# Mutating a minibinder against a thioesterase domain-containing protein

The target was a thioesterase domain-containing protein from Sphingomonadales.

Target sequence: MTEMLELPAYARSLGITICDEEAGMPVVSVDFGPNVEGRPAHFHGGATAGLLETAGYAALHAALTAAGRDPLLKPINITVQYLAAGKSRASFAVGRITRLGRRNANVTVEAWQDDRNRPIATAVMNILMV

Starting binder sequence: DNYRNYYYYIYYYLYDEYQAGRLTPTKDDGFSPADALARFKRAIRNAKNADELDDALDELIDELEEHVDFRPN

The predicted pose of the binder on its target:
Amino acid sequence: MTEMLELPAYARSLGITICDEEAGMPVVSVDFGPNVEGRPAHFHGGATAGLLETAGYAALHAALTAAGRDPLLKPINITVQYLAAGKSRASFAVGRITRLGRRNANVTVEAWQDDRNRPIATAVMNILMV
Amino acid sequence: DNYRNYYYYIYYYLYDEYQAGRLTPTKDDGFSPADALARFKRAIRNAKNADELDDALDELIDELEEHVDFRPN
């Protein structure tokens, strides 16, 4: 059974859930369905980006909770690289904290389907913390 | 180094907030958000590592929180 952290409403509306953990960071997943479909039988690029962003915030939230911190988070930029088509099956993502400062965080995120070692997309997130 | 650009993106976000009038000082104490932002931009350019970049950002945000009703959206 997946360990549940509370995800934001927009992530839940996409059907994103926490399903696992990797190196202390939540792994999120989303099943393929009409809510995430772009071209027939393929994930919409926006849904893939939403999964990446959800994983990145989940990782940051986990790190901030462990540090006893609760700042206001302001996303400054996200850069997404689409590496392979997202096919009609579940997608997974996990974030890794690249830098955790007092006033900003940088998070790297990978998304995959069948092979954890062959991401379908990646992201880098730059977040101001106040 | 690859971290410097992240701080320029933060600078541009805060500069836009300043231009929109959202960094107005809360007291008549002579604080200039424009001067603080200029100091931050120079510190980004001159920083030698990620720790110096973090220190520069820390200093700017501390100044904004002290002198401005700073509530980023």

All structures and binding outcomes described here were predicted by computation, and none was measured.

## Design 1: I10V

With I10V in place, the target was predicted to be engaged about as well as by the starting binder, which remained the current lead. In the binder's first helix, I10 had rested against target I76 and L128. Valine, one carbon smaller, reached only I76, and binder Y7 lost its hydrogen bond to target N104. This hydrophobic patch apparently tolerated a little trimming.

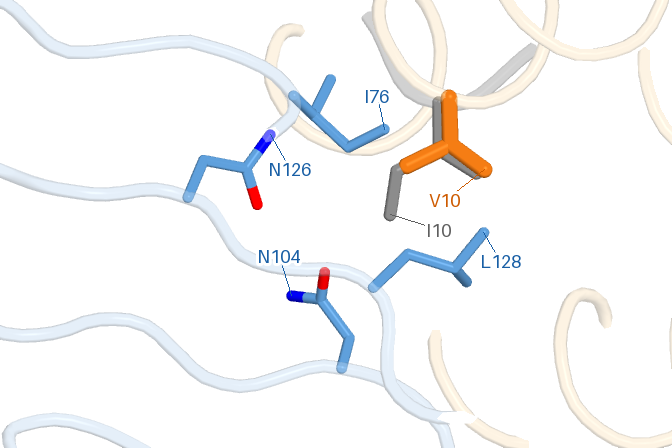
I10V is shown with the old side chain in gray, the new one in orange, and target I76, N104, N126 and L128 in blue. These views use one predicted model apiece and draw its polar contacts as dashes; the discussion ignores those that don't recur across predictions.

## Design 2: I10V+L57F

The computed verdict on I10V+L57F was greatly reduced binding. Binder L57, in the third helix, had nestled against target R103, N104 and L128, but the variant could not be placed reliably on the target. Since I10V alone had been tolerated, suspicion fell on the phenylalanine, whose rigid ring may have been too bulky for the site.

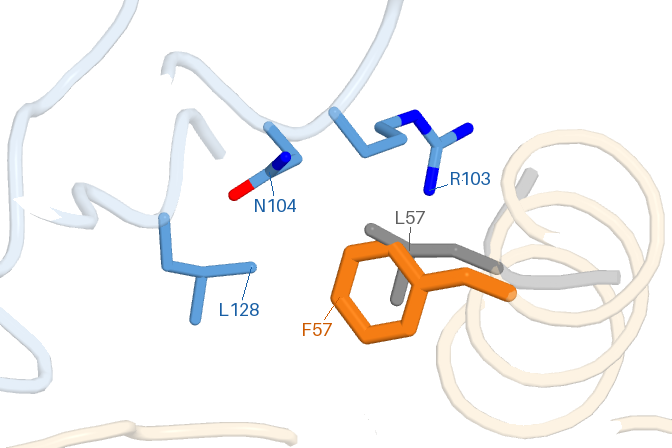
L57F is shown with target R103, N104 and L128.

## Design 3: Y6N+D54T

With Y6N+D54T, the binder was predicted to grip the target better, and it became the current lead. In the first helix, Y6 had covered target N106, V124 and N126. The smaller asparagine packed only against N126 and kept the backbone hydrogen bond to it. In the third helix, D54T exchanged a salt bridge with target R99 for a hydrogen bond, while binder A50 and D51 lost their polar links to that arginine. These changes, mostly losses, did not explain the gain, and neither mutation could be credited alone.

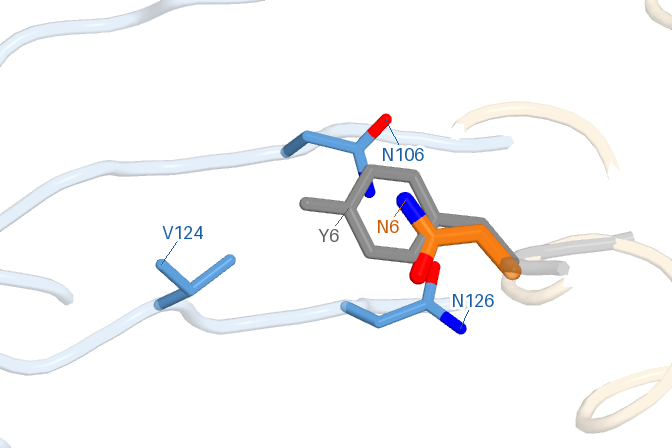
Y6N appears beside target N106, V124 and N126.

## Design 4: T54S+L57F

The T54S+L57F variant lost much of the current lead's predicted affinity. Binder T54 had hydrogen-bonded to target R99, and L57 had lain against target R103, N104 and L128, but no dependable bound arrangement emerged after the change. L57F had now accompanied a large loss with two different partners, which suggested that the ring fitted poorly, although serine may have contributed.

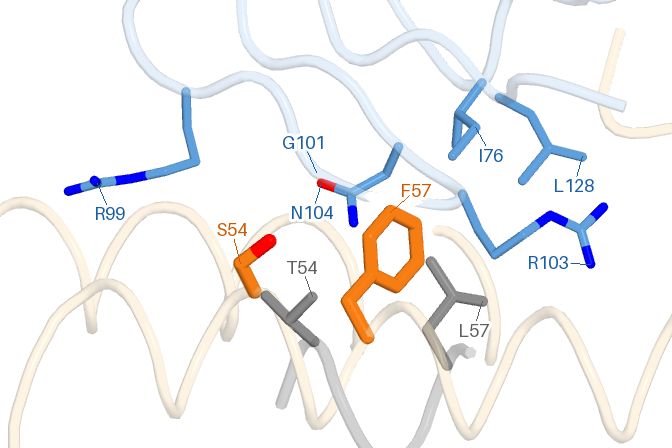
T54S+L57F is shown among target I76, R99, G101, R103, N104 and L128.

## Design 5: Y13R+P72M

With Y13R+P72M in place, modelled engagement was about equal to that of the current lead, and neither mutation was kept. Binder Y13, in the first helix, had leaned on target K74, I76 and L128. Arginine retained the I76 contact and hydrogen-bonded to the target backbone at P75 and I76. In the binder's terminal loop, P72 had touched target L72, K74 and V130, whereas methionine found no lasting partner. The new hydrogen bonds may have offset the lost packing.

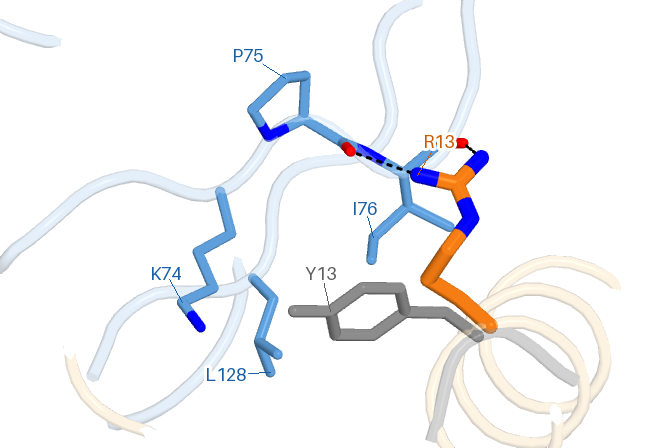
Y13R is drawn with target K74, P75, I76 and L128.

## Design 6: Y9D+F70I

The verdict on Y9D+F70I was improved predicted binding, and this design became the current lead. In the binder's first helix, Y9 had simply rested on target N77, whereas aspartate formed a hydrogen bond with it, a natural pairing of carboxylate and amide. In the loop, isoleucine preserved the hydrophobic contact of F70 with target V130. Binder R71 also settled against target L72, while binder P72 let go of target L72, K74 and V130. The hydrogen bond was a plausible source of the gain, but the two mutations were never separated.

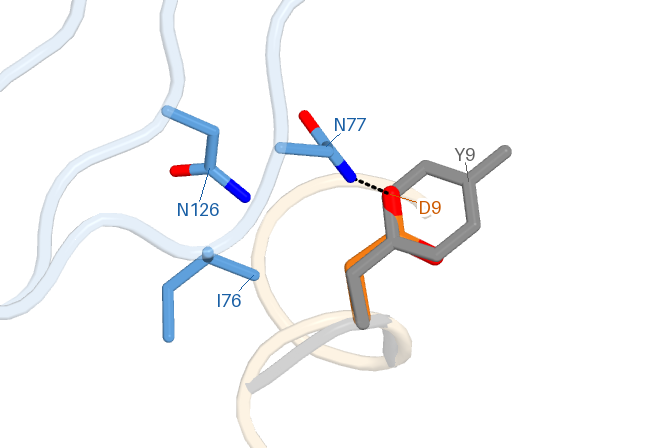
Y9D is shown near target I76, N77 and N126.

## Design 7: Y7I

With Y7I, the binder gripped the target better in the prediction, and the mutation joined the current lead. This first-helix tyrosine had both packed against target N104 and hydrogen-bonded to it. Isoleucine only grazed N104, and binder Y3 took over the hydrogen bonding. A hydrogen bond from binder N6 to target N106 disappeared, as did the contact of binder L57 with target L128. The benefit may have been indirect, with removal of one ring letting a neighbor sit more favorably.

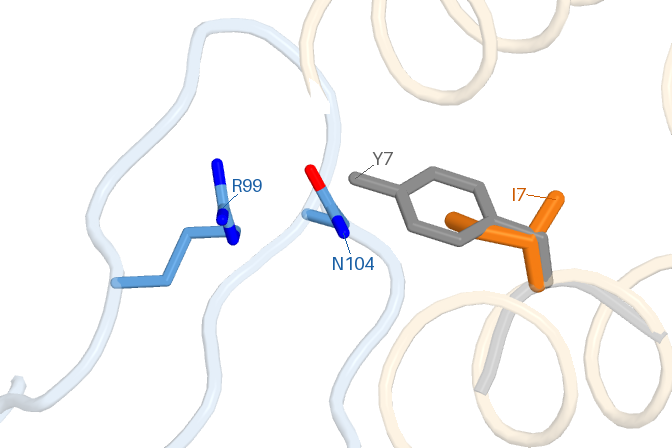
Y7I appears with target R99 and N104.

## Design 8: N46D

The N46D variant kept about the same predicted affinity and was not adopted. Position 46, in the binder's second helix, made no persistent contact as either asparagine or aspartate, so the added negative charge was probably too far from the target to matter.

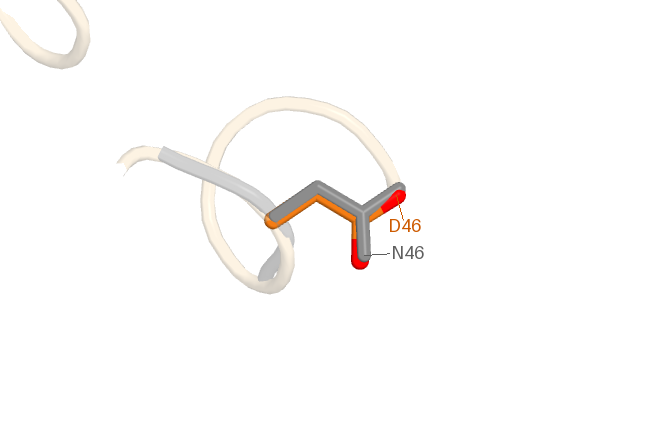
N46D is shown with no target residue close enough to draw.

## Design 9: Y3H

With Y3H in place, the target was expected to be held about as well as by the current lead, which stayed unchanged. Near the start of the first helix, Y3 had lain against target R99 and hydrogen-bonded to target N104. Histidine kept the packing and moved its hydrogen bond to R99. One polar aromatic ring thus seemed able to stand in for another.

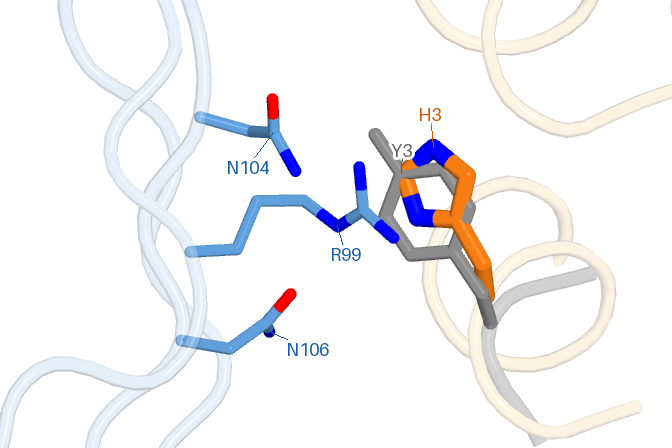
Y3H is drawn beside target R99, N104 and N106.

## Design 10: A20S+P33I

For A20S+P33I, the computed verdict was essentially unchanged binding, and the pair was set aside. Binder A20 in the first helix and P33 in the second had no stable partners on the target, and their replacements found none, which probably explained the lack of effect.

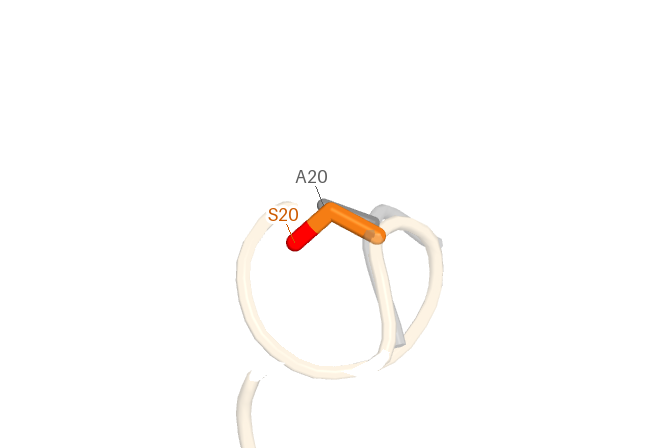
A20S is shown without target residues, as none lay near enough.

## Design 11: Y3H+D58N

With Y3H+D58N, the binder's predicted grip was far worse than the current lead's. Binder Y3 had contacted target R99 and N104, while D58, in the third helix, had sat against R102 and R103 in a target loop. The variant yielded no trustworthy complex in which to read new contacts. Because Y3H alone had been neutral, removing the negative charge beside two arginines was the likelier cause.

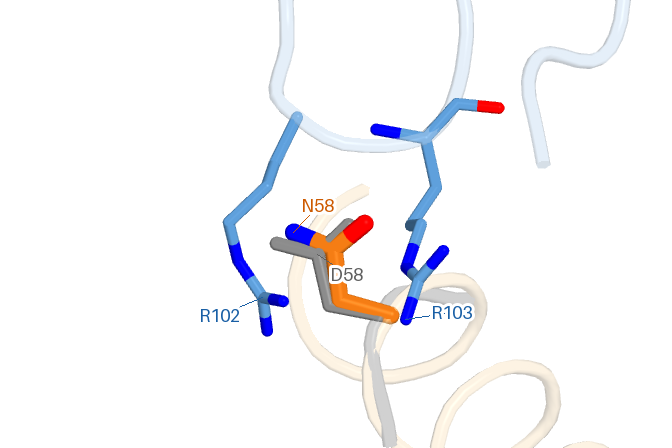
D58N is laid onto the earlier design's pose beside target R102 and R103.

## Design 12: E52D

The E52D variant roughly retained its computed affinity and did not replace the current lead. The mutation shortened a third-helix side chain while preserving its charge, and neither version held on to the target. Binder R71 lost its contact with target L72 at no evident cost.

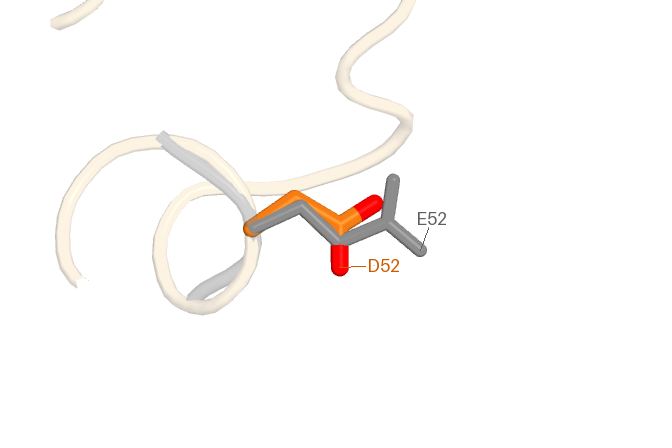
E52D appears with no target residue within drawing range.

## Design 13: N46D+D58N

With N46D+D58N in place, the target was predicted to be engaged far more weakly than by the current lead. Binder N46 had made no regular contact, whereas D58 had adjoined target R102 and R103, and the variant's position on the target was uncertain. As in design 11, a mutation that was harmless alone had been paired with D58N, again implicating the lost carboxylate.

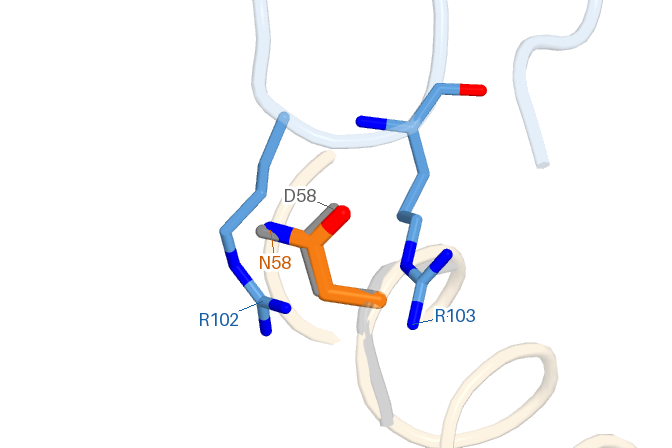
D58N is overlaid on the earlier design's pose, with target R102 and R103 drawn.

## Design 14: A50D

The verdict on A50D was little change in predicted binding, so the current lead stood. Alanine at this third-helix position had only brushed target R99. Aspartate formed a salt bridge with it, and binder T54 regained a hydrogen bond to the same arginine. Charged groups must shed water to pair up, a cost that may have cancelled the benefit here.

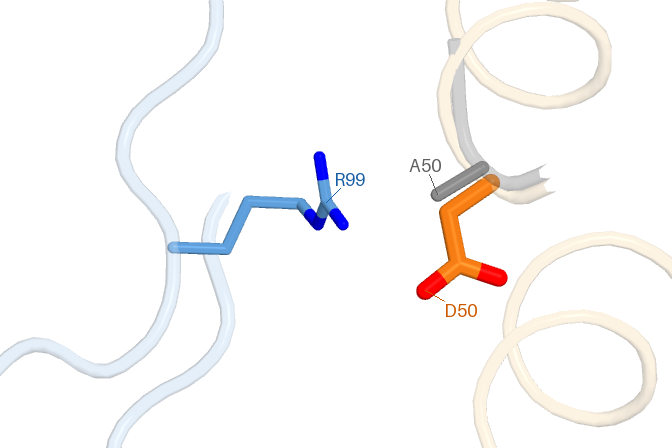
A50D is shown next to target R99.

## Design 15: D16R+N46D

With D16R+N46D, the modelled binder gripped the target about the same, and neither mutation was carried forward. D16R reversed a charge in the first helix and N46D added one in the second. Neither position contacted the target consistently before or after, suggesting that charge mattered little at these sites.

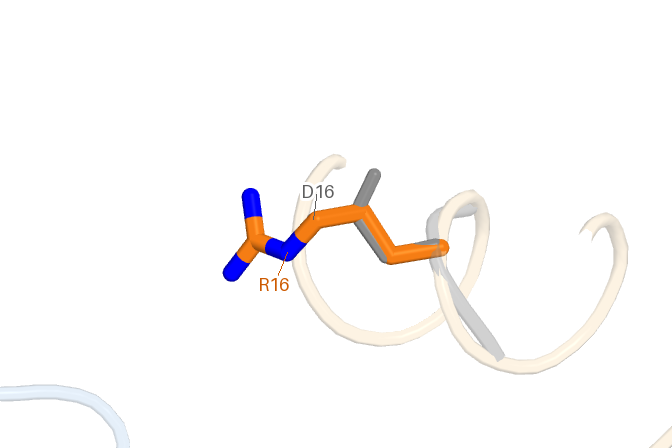
D16R is shown with no target residue near enough to include.

## Design 16: D58N

The D58N variant suffered a large loss of predicted affinity against the current lead. Binder D58 had lain against target R102 and R103, and with asparagine there was no reliable binding arrangement. This single mutation was therefore sufficient to account for the losses in designs 11 and 13. Asparagine is about the size of aspartate but neutral, so attraction to the arginines was probably what had mattered.

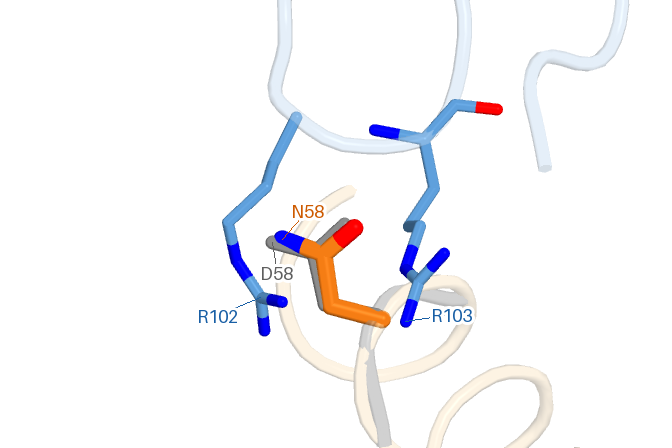
D58N is placed on the earlier design's pose near target R102 and R103.

## Design 17: I10Y

With I10Y in place, computed engagement fell far below that of the current lead. Binder I10 had fitted against target I76 and L128, but the tyrosine variant had no convincing placement. Given that valine had been tolerated in the starting binder, the site seemed to suit compact aliphatic side chains and to lack room for a large ring with a polar tip.

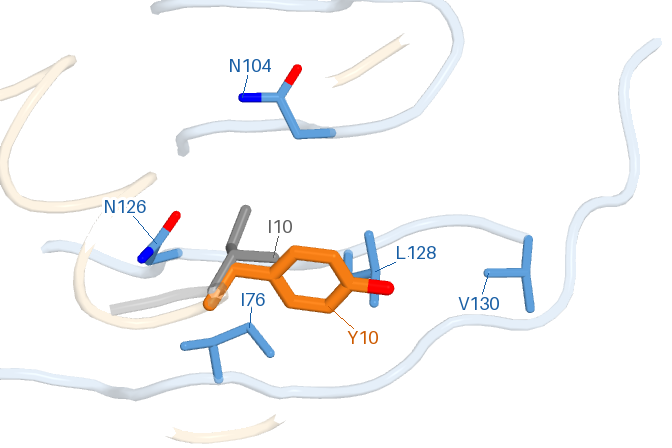
I10Y is laid onto the earlier design's pose among target I76, N104, N126, L128 and V130.

## Design 18: I70L

The predicted verdict on I70L was about the same binding, and the current lead was retained. In the binder's loop, I70 had by now only skimmed target K74 and V130. Leucine sat more fully against V130, but this exchange of similar hydrophobic side chains was apparently too minor to matter.

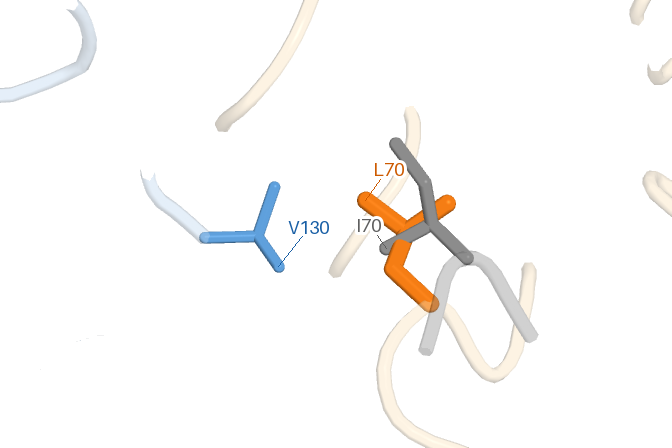
I70L is drawn with target V130.

## The final design: Y6N+Y7I+Y9D+D54T+F70I

The best design overall was design 7, which also carried the mutations of designs 3 and 6. Its interface was modelled with confidence, and it was predicted to bind far better than the starting binder.

Final binder sequence: DNYRNNIYDIYYYLYDEYQAGRLTPTKDDGFSPADALARFKRAIRNAKNADELTDALDELIDELEEHVDIRPN

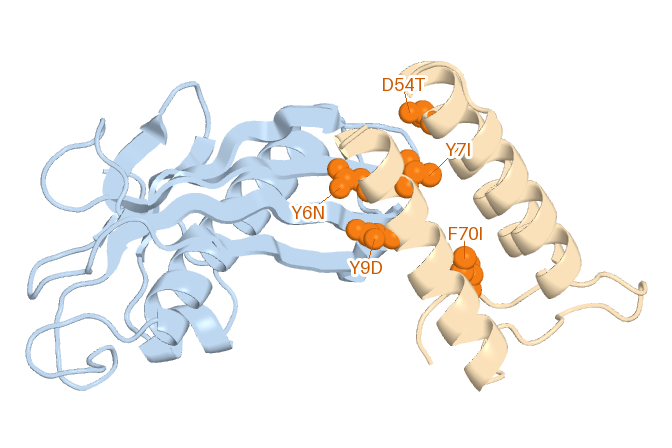
The whole final complex is shown with the target in pale blue, the binder in pale orange, and side chains that differ from the start as orange spheres.

## What the target wanted from a binder

The predictions favored hydrophobic packing on the target's strands and negative charge facing its arginine loop. Binder I10 and Y13 covered target I76 and L128, while binder L57 and I61 lay against target R103 and reached N104 and L128, respectively. Binder D58 sat against target R102 and R103, binder D62 formed salt bridges with both, and binder E65 formed one with R103. Positions 61, 62 and 65 were never varied, so their importance rested on contacts alone.

Around this core, the favored designs placed small polar side chains opposite target asparagines, with binder N6 at N126 and binder D9 at N77, although each arrived with a second mutation. Isoleucine was preferred to tyrosine at binder position 7, tyrosine or histidine served at position 3, and isoleucine or leucine served at position 70.

The predictions argued against neutralizing binder D58, putting tyrosine at position 10 and, less directly, putting phenylalanine at position 57. An extra salt bridge to target R99 and mutations away from the interface brought no clear gain. Above all, they favored keeping compact aliphatic side chains at binder positions 10 and 57 and an aspartate at 58.